# Substitutions in a minibinder against ribosomal protein S15

The target was 30S ribosomal protein S15 from the Bacillus cereus group.

Target sequence: MGFRNRILPHHEQEANQLLHLLNYSVKKQVLSLQVKNREEYMKWLAKGIVARKQLLDLFKSKKEYDSFIKIRKDMKTNSLFKTEE

Starting binder sequence: MSKAEKIIRKLKKIYSALYNHNGEDVRRHGEKIWRAYEERSDDPEFVELLEEFLSSIPIDIFKID

Here is the predicted structure of the unmutated complex.
């Protein structure tokens, strides 16, 4: 639920794909441990690390955008009051 | 705290460090996790805690601000 609030709208499809990959990689790691397949375990560990890092980079893009918008608002120093639509 | 819980806590620290490392460090740290599993795979408490930890990784991403 809070996942979408941390993603820029044009990144949403990529973020969903990365989250699914991260979840899948964890399932594959657990299965690989259970069957004692070291090569498969190491492969999915690496894939999961990359997917998580890429997803965190998308979160960072959202935070940077929000910070930029806040800085622009503060620079204008024009906050007479908030008008609700 | 059980011996299994202490080992899992150490493995969690290794996993956290992986995001700050190059590919060689990923392989080396992954091997530490694998060896810990090989040595303790007959301990049901250790196996349950390790699988729980691995399964929590996608959820933990929501805890980062």
């Amino acid at each position: 639920m809070g996942f979408r609030n941390r993603i820029l709208p044009h990144h949403e499809q990529e973020a969903n794909q990365l989250l699914h990959l991260l979840n899948y990689s964890v399932k594959k790691q657990v299965l690989s441990l259970q069957v004692k397949n070291r090569e498969e375990y190491m492969k999915w560990l690496a894939k999961g690390i990359v997917a998580r890092k890429q997803l965190l980079d998308l979160f960072k893009s959202k935070k940077e955008y929000d910070s930029f918008i806040k800085i622009r608002k503060d620079m204008k120093t024009n906050s007479l009051f908030k008008t609700e639509e | 705290m059980s011996k299994a819980e202490k080992i899992i806590r150490k493995l969690k620290k290794i996993y956290s460090a992986l995001y700050n490392h190059n590919g060689e460090d990923v392989r080396r740290h992954g091997e530490k996790i694998w060896r810990a599993y090989e040595e303790r795979s007959d301990d049901p408490e250790f196996v349950e805690l390790l699988e729980e930890f691995l399964s929590s990784i996608p959820i933990d991403i929501f805890k980062i601000d």

All complexes were modeled, and the binding outcomes drawn from them are predictions rather than measurements.

## L54G

In mutant L54G, predicted binding was greatly diminished relative to the starting design, which remained the baseline. Binder L54, in helix 3, had rested against target V30, whereas the mutant could not be placed reliably on the target. Glycine removes the hydrophobic side chain and tends to destabilize helices, and either effect may have contributed.

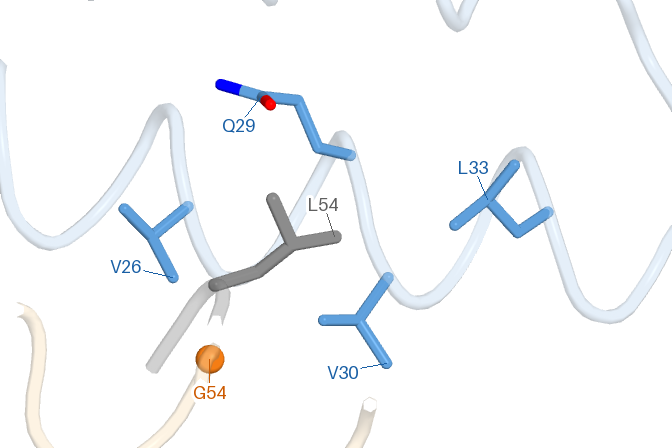
L54G laid onto the earlier design's pose, with the old side chain in gray, the new residue in orange and target V26, Q29, V30 and L33 in blue. The close-ups each come from a single predicted structure, whose polar contacts are dashed; only those that persist from model to model count as bonds in the text.

## Y19R and G30M

The predicted effect of Y19R with G30M was unfavorable for binding. In helix 1, binder Y19 had lain against target R52, and arginine put a like charge beside that residue. In helix 2, binder M30 packed against target M42, L45 and A46, where glycine had only grazed the surface. Binder Y15 also exchanged its contact with target L45 for a hydrogen bond to R52. Repulsion may have outweighed the added packing, although neither substitution was tested alone.

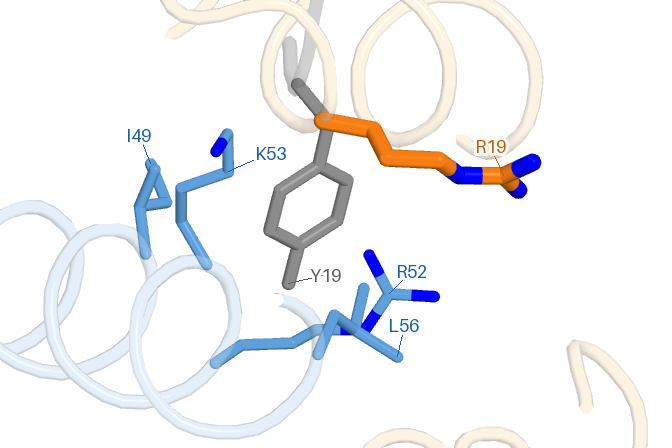
Y19R with target I49, R52, K53 and L56.

## W34E and Y37F

According to the structural model, W34E with Y37F sharply decreased binding, and no dependable pose emerged. In helix 2, binder W34 had covered target L33, K36, N37, R38 and Y41, while binder Y37 had touched target L33 and hydrogen-bonded to its backbone. Losing both the broad indole ring and the tyrosine hydroxyl probably undermined this part of the interface.

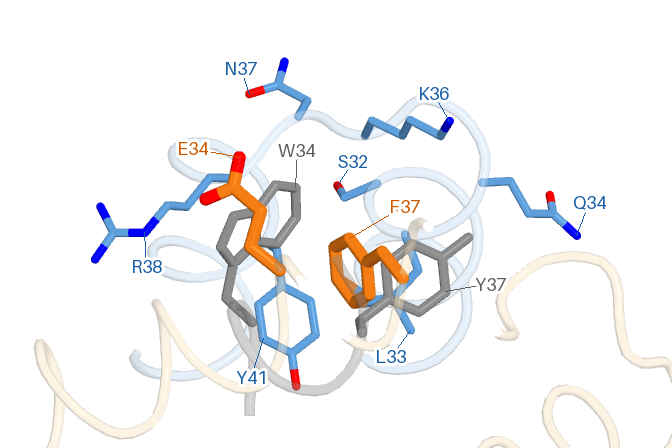
W34E and Y37F with target S32, L33, Q34, K36, N37, R38 and Y41.

## F62D

In mutant F62D, predicted binding was roughly preserved, and the baseline was unchanged. Aspartate gave up the ring's contacts with target F3 and L19 but kept the backbone hydrogen bond to target R6. Binder I61 also gained a contact with target L22, which may have offset the lost packing.

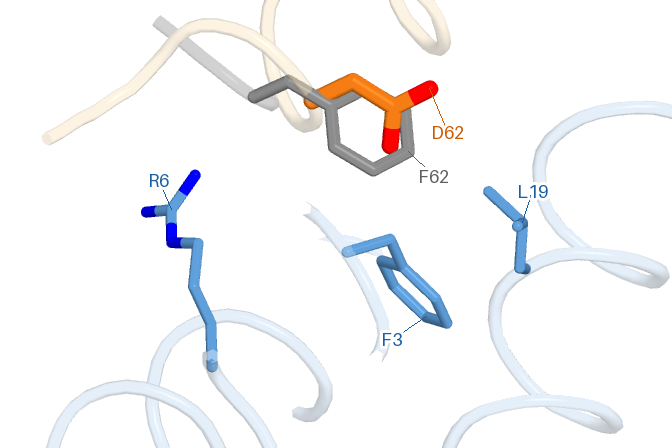
F62D with target F3, R6 and L19.

## W34E and E51K

The computed effect of W34E with E51K was unfavorable. Binder E34 formed a salt bridge with target R38 and still touched Y41, but no longer reached L33, K36 or N37. In helix 3, binder K51 lay against target V30 and Q34 without the hydrogen bond that glutamate had made to Q34. The new charge pair apparently did not make up for these losses.

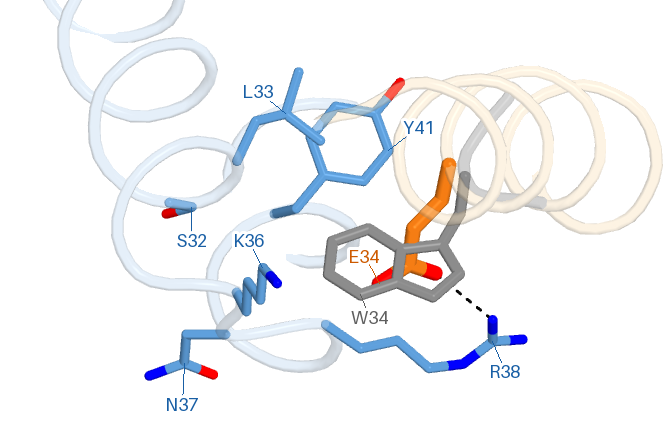
W34E with target S32, L33, K36, N37, R38 and Y41.

## D25E and W34E

In the model, D25E with W34E greatly decreased binding and left the binder's placement uncertain. Binder D25, in helix 2, had made no consistent target contact. Removal of the tryptophan from the patch around target L33 and Y41 was therefore the likelier cause, though an indirect effect of D25E could not be excluded.

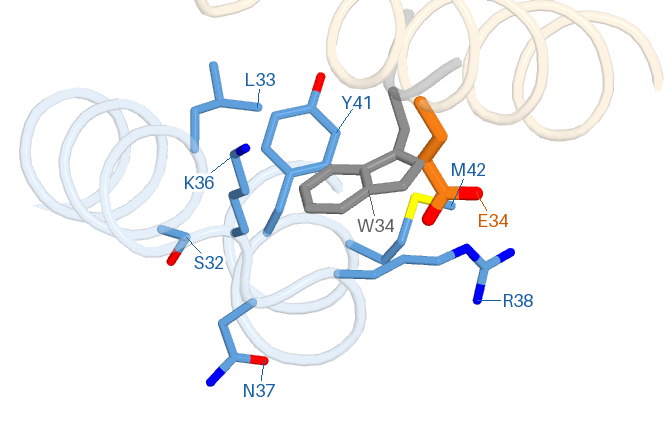
W34E laid onto the earlier design's pose, with target S32, L33, K36, N37, R38, Y41 and M42.

## W34F

Mutant W34F showed enhanced predicted binding and became the baseline. Phenylalanine retained the contacts with target L33, K36, N37, R38 and Y41. In addition, binder Y15 gained a hydrogen bond to target Q29, and binder Y37 reached target Q34. An aromatic face can pack against the aliphatic parts of lysine and arginine as well as against leucine and tyrosine. The smaller ring may have done so while letting its neighbors settle closer.

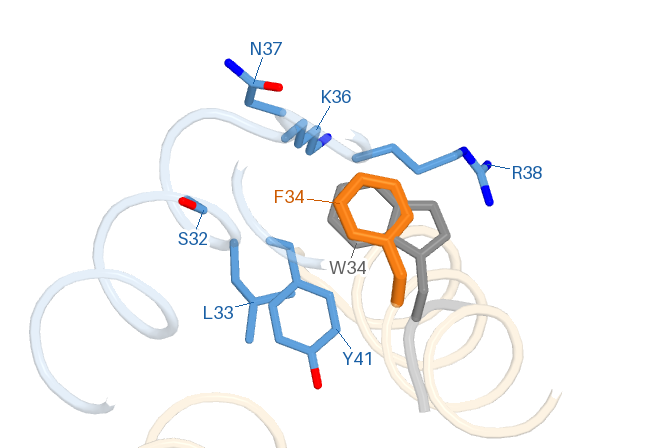
W34F with target S32, L33, K36, N37, R38 and Y41.

## Y15L and I33L

The predicted effect of Y15L with I33L was strongly unfavorable. Binder Y15, in helix 1, had hydrogen-bonded to target Q29 and leaned on L45, whereas leucine made no lasting contact. Binder position 33 touched target Y41 with either side chain. This pointed to the loss of tyrosine's reach and hydroxyl, without ruling out a cost from the altered branching at position 33.

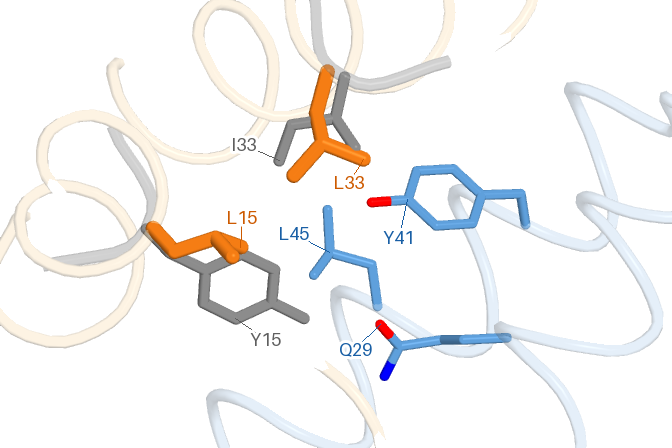
Y15L and I33L with target Q29, Y41 and L45.

## I64L

According to the model, I64L left binding essentially unaffected, and it was not carried forward. In the binder's C-terminal loop, isoleucine had contacted target L56. Leucine lacked that contact but made a backbone hydrogen bond to target R6, as isoleucine had in the starting design. The exact side-chain shape seemed to matter little here.

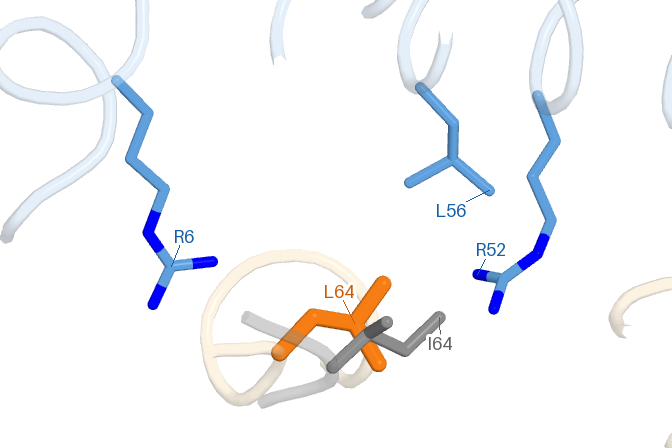
I64L with target R6, R52 and L56.

## H29N and S55L

In the mutant carrying H29N and S55L, predicted binding was enhanced, and both substitutions entered the baseline. Binder S55, in helix 3, had only brushed target V26, while leucine packed against V26 and V30. Binder F62 also gained a contact with target F59. Because binder position 29 made no regular target contact before or after, better coverage of the hydrophobic valines was the more plausible explanation, although S55L was not tested separately.

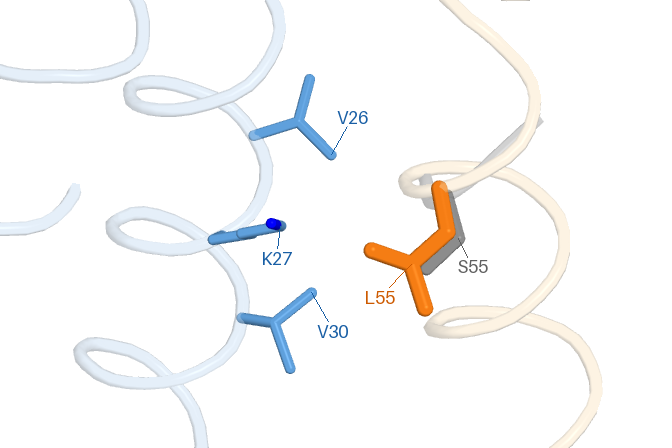
S55L with target V26, K27 and V30.

## N22H and Y37K

N22H with Y37K had an unfavorable effect on computed binding. Binder position 22, in a loop, did not consistently engage the target in either form. Binder K37 kept the tyrosine's contact with target L33 but not that with Q34, and the hydrogen bond from binder S41 to target K36 disappeared. A flexible, charged chain may have covered this surface less well than a ring.

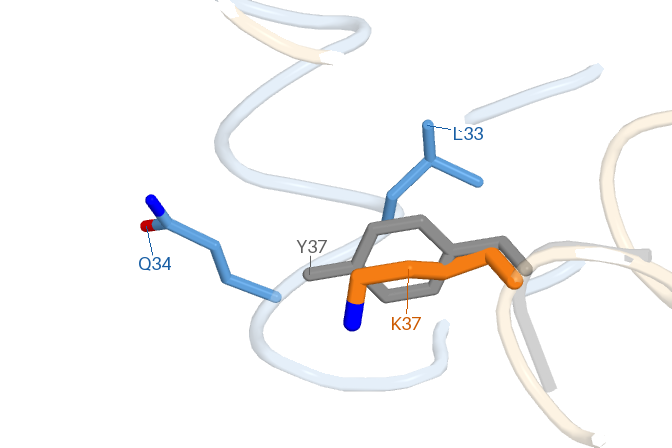
Y37K with target L33 and Q34.

## I61W

The model indicated that I61W greatly decreased binding. Binder I61, late in helix 3, had nestled among target R52, L55, L56 and F59, of which tryptophan retained only R52. Binder I64 also lost its interactions with target R6 and L56, and binder Y15 lost a hydrogen bond to target Y41. The indole was probably too bulky for this largely hydrophobic site and displaced the adjoining loop.

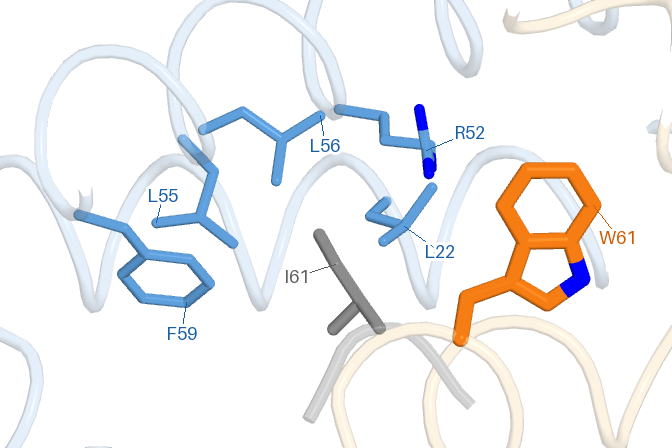
I61W with target L22, R52, L55, L56 and F59.

## P58E and D65F

In the mutant carrying P58E and D65F, predicted binding was diminished. Binder P58, in helix 3, had fitted against target L22, N23 and V26, whereas glutamate engaged only N23, to which it hydrogen-bonded. At the binder's C terminus, F65 spread over target R6, L56, F59 and K63. Its backbone hydrogen bond moved from K63 to R6, while binder I64 lost its own bond to R6. The added terminal packing may have been worth less than the nonpolar contacts lost at position 58.

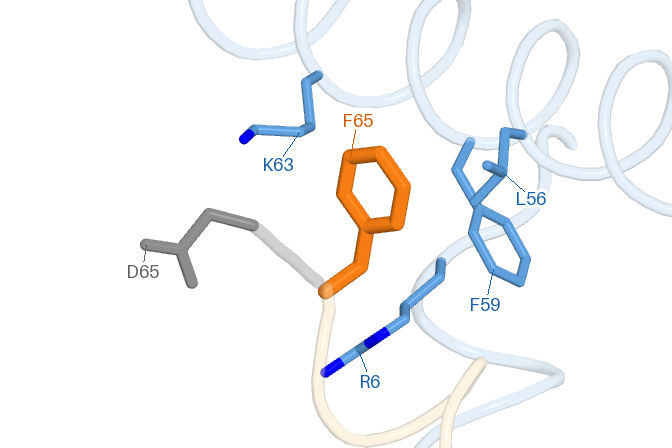
D65F with target R6, L56, F59 and K63.

## F34Q and P58T

The predicted effect of F34Q with P58T was highly unfavorable, and the mutant had no well-defined position on the target. Binder F34 had covered the patch around target L33 and Y41, and binder P58 had met target L22, N23 and V26. Polar replacements probably weakened both sites, but their contributions could not be separated.

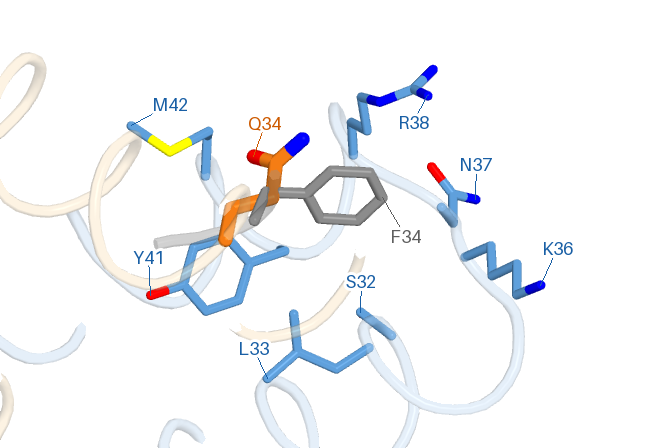
F34Q with target S32, L33, K36, N37, R38, Y41 and M42.

## F34E and E51K

According to the structural model, F34E with E51K severely decreased binding. Binder E34 formed a salt bridge with target R38 but abandoned the rest of the patch, and binder K51 again lacked the hydrogen bond to target Q34. Binder S41 and F62 lost their interactions with target K36 and F59, respectively. As before, charge pairing appeared to be a poor exchange for broad aromatic packing.

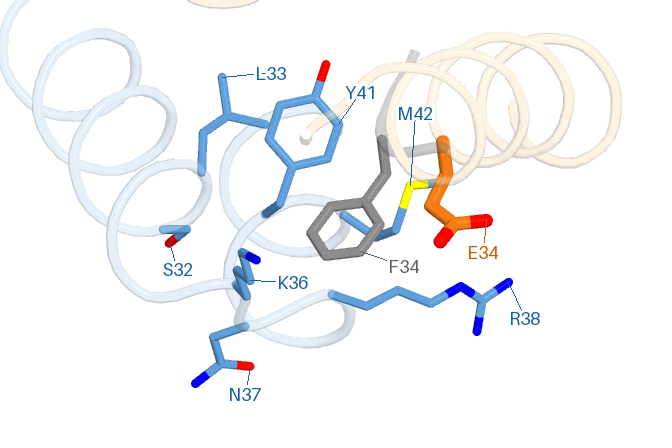
F34E with target S32, L33, K36, N37, R38, Y41 and M42.

## Y19P and F34E

In the mutant combining Y19P and F34E, computed binding was greatly diminished. Proline lost the tyrosine's contacts with target I49 and R52, and binder Y15 lost hydrogen bonds to target Q29 and Y41, possibly because proline distorted helix 1. Binder E34 kept only target R38 and Y41 as partners. It formed a salt bridge with R38, but binder E38 lost its bridge to the same residue.

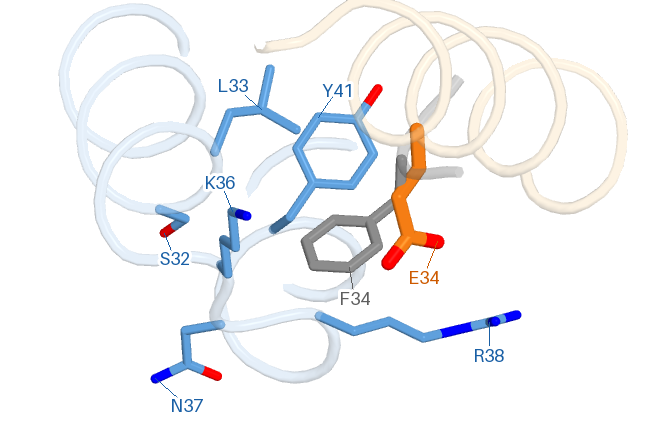
F34E with target S32, L33, K36, N37, R38 and Y41.

## I8V and R40Y

The predicted effect of I8V with R40Y was favorable, and this mutant became the baseline. Neither binder position 8, in helix 1, nor position 40, in helix 2, made persistent target contact before or after. The only new feature was the approach of binder R35 to the like-charged target R38, so the contacts did not explain the improvement.

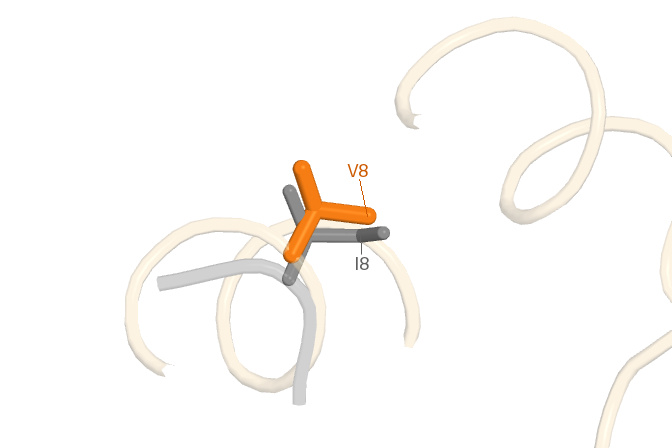
I8V, with no target residue close enough to be drawn.

## F34Y and I57D

In the model, F34Y with I57D sharply decreased binding. Binder Y34 kept the ring's contacts and added hydrogen bonds to the backbone of target K36 and R38, and binder E51 gained packing against target Q34. In helix 3, however, binder D57 lost the isoleucine's contact with target V26, and binder F62 parted from target F59. A charge introduced beside a hydrophobic surface was the likelier cause, although F34Y was not assessed alone.

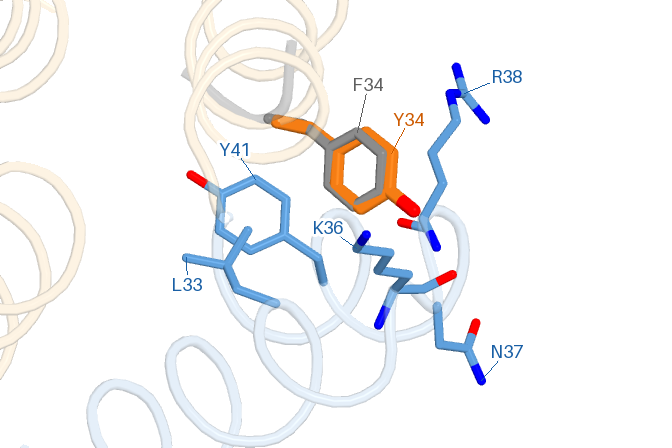
F34Y with target L33, K36, N37, R38 and Y41.

## The design carrying I8V, H29N, W34F, R40Y and S55L

The best design overall combined I8V, H29N, W34F, R40Y and S55L. It was predicted to bind far better than the starting design, and its interface was modeled with confidence.

Final binder sequence: MSKAEKIVRKLKKIYSALYNHNGEDVRRNGEKIFRAYEEYSDDPEFVELLEEFLLSIPIDIFKID

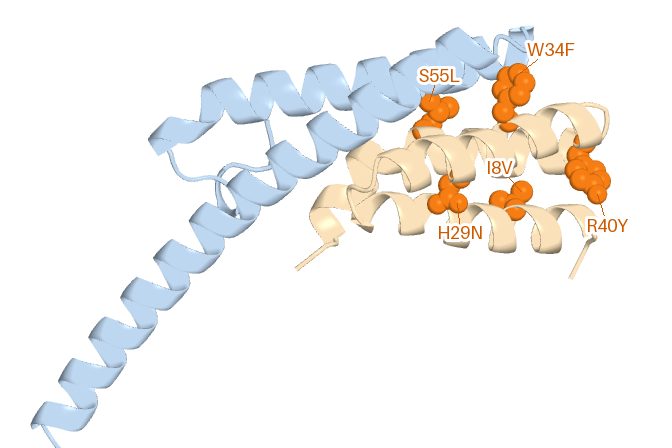
The whole final complex, with the target in pale blue, the binder in pale orange and the side chains that differ from the start as orange spheres.

The predictions favored aromatic residues on binder helices 1 and 2. Position 34 was best served by phenylalanine, which covered target L33, K36, N37, R38 and Y41. Paired substitutions also suggested keeping tyrosine at binder position 37 against target L33 and Q34, at position 15 against target Q29 and L45, and at position 19 against target R52.

Along binder helix 3, the predictions favored nonpolar side chains of moderate size. Binder L54, L55, I57 and P58 covered the target helix bearing L22, V26 and V30, with binder E51 hydrogen-bonded to target Q34 alongside. Binder I61 suited the site formed by target R52, L55, L56 and F59. Binder positions 62 and 64 tolerated the substitutions tried, each with a backbone hydrogen bond to target R6 in place.

The clearest changes to avoid were glycine at binder position 54 and tryptophan at 61. Evidence from double mutants also weighed against glutamate or glutamine at 34, arginine or proline at 19, lysine at 37 or 51, and charged or polar replacements at 57 and 58. Overall, the predictions favored retaining well-fitted nonpolar packing over trading it for new salt bridges or hydrogen bonds.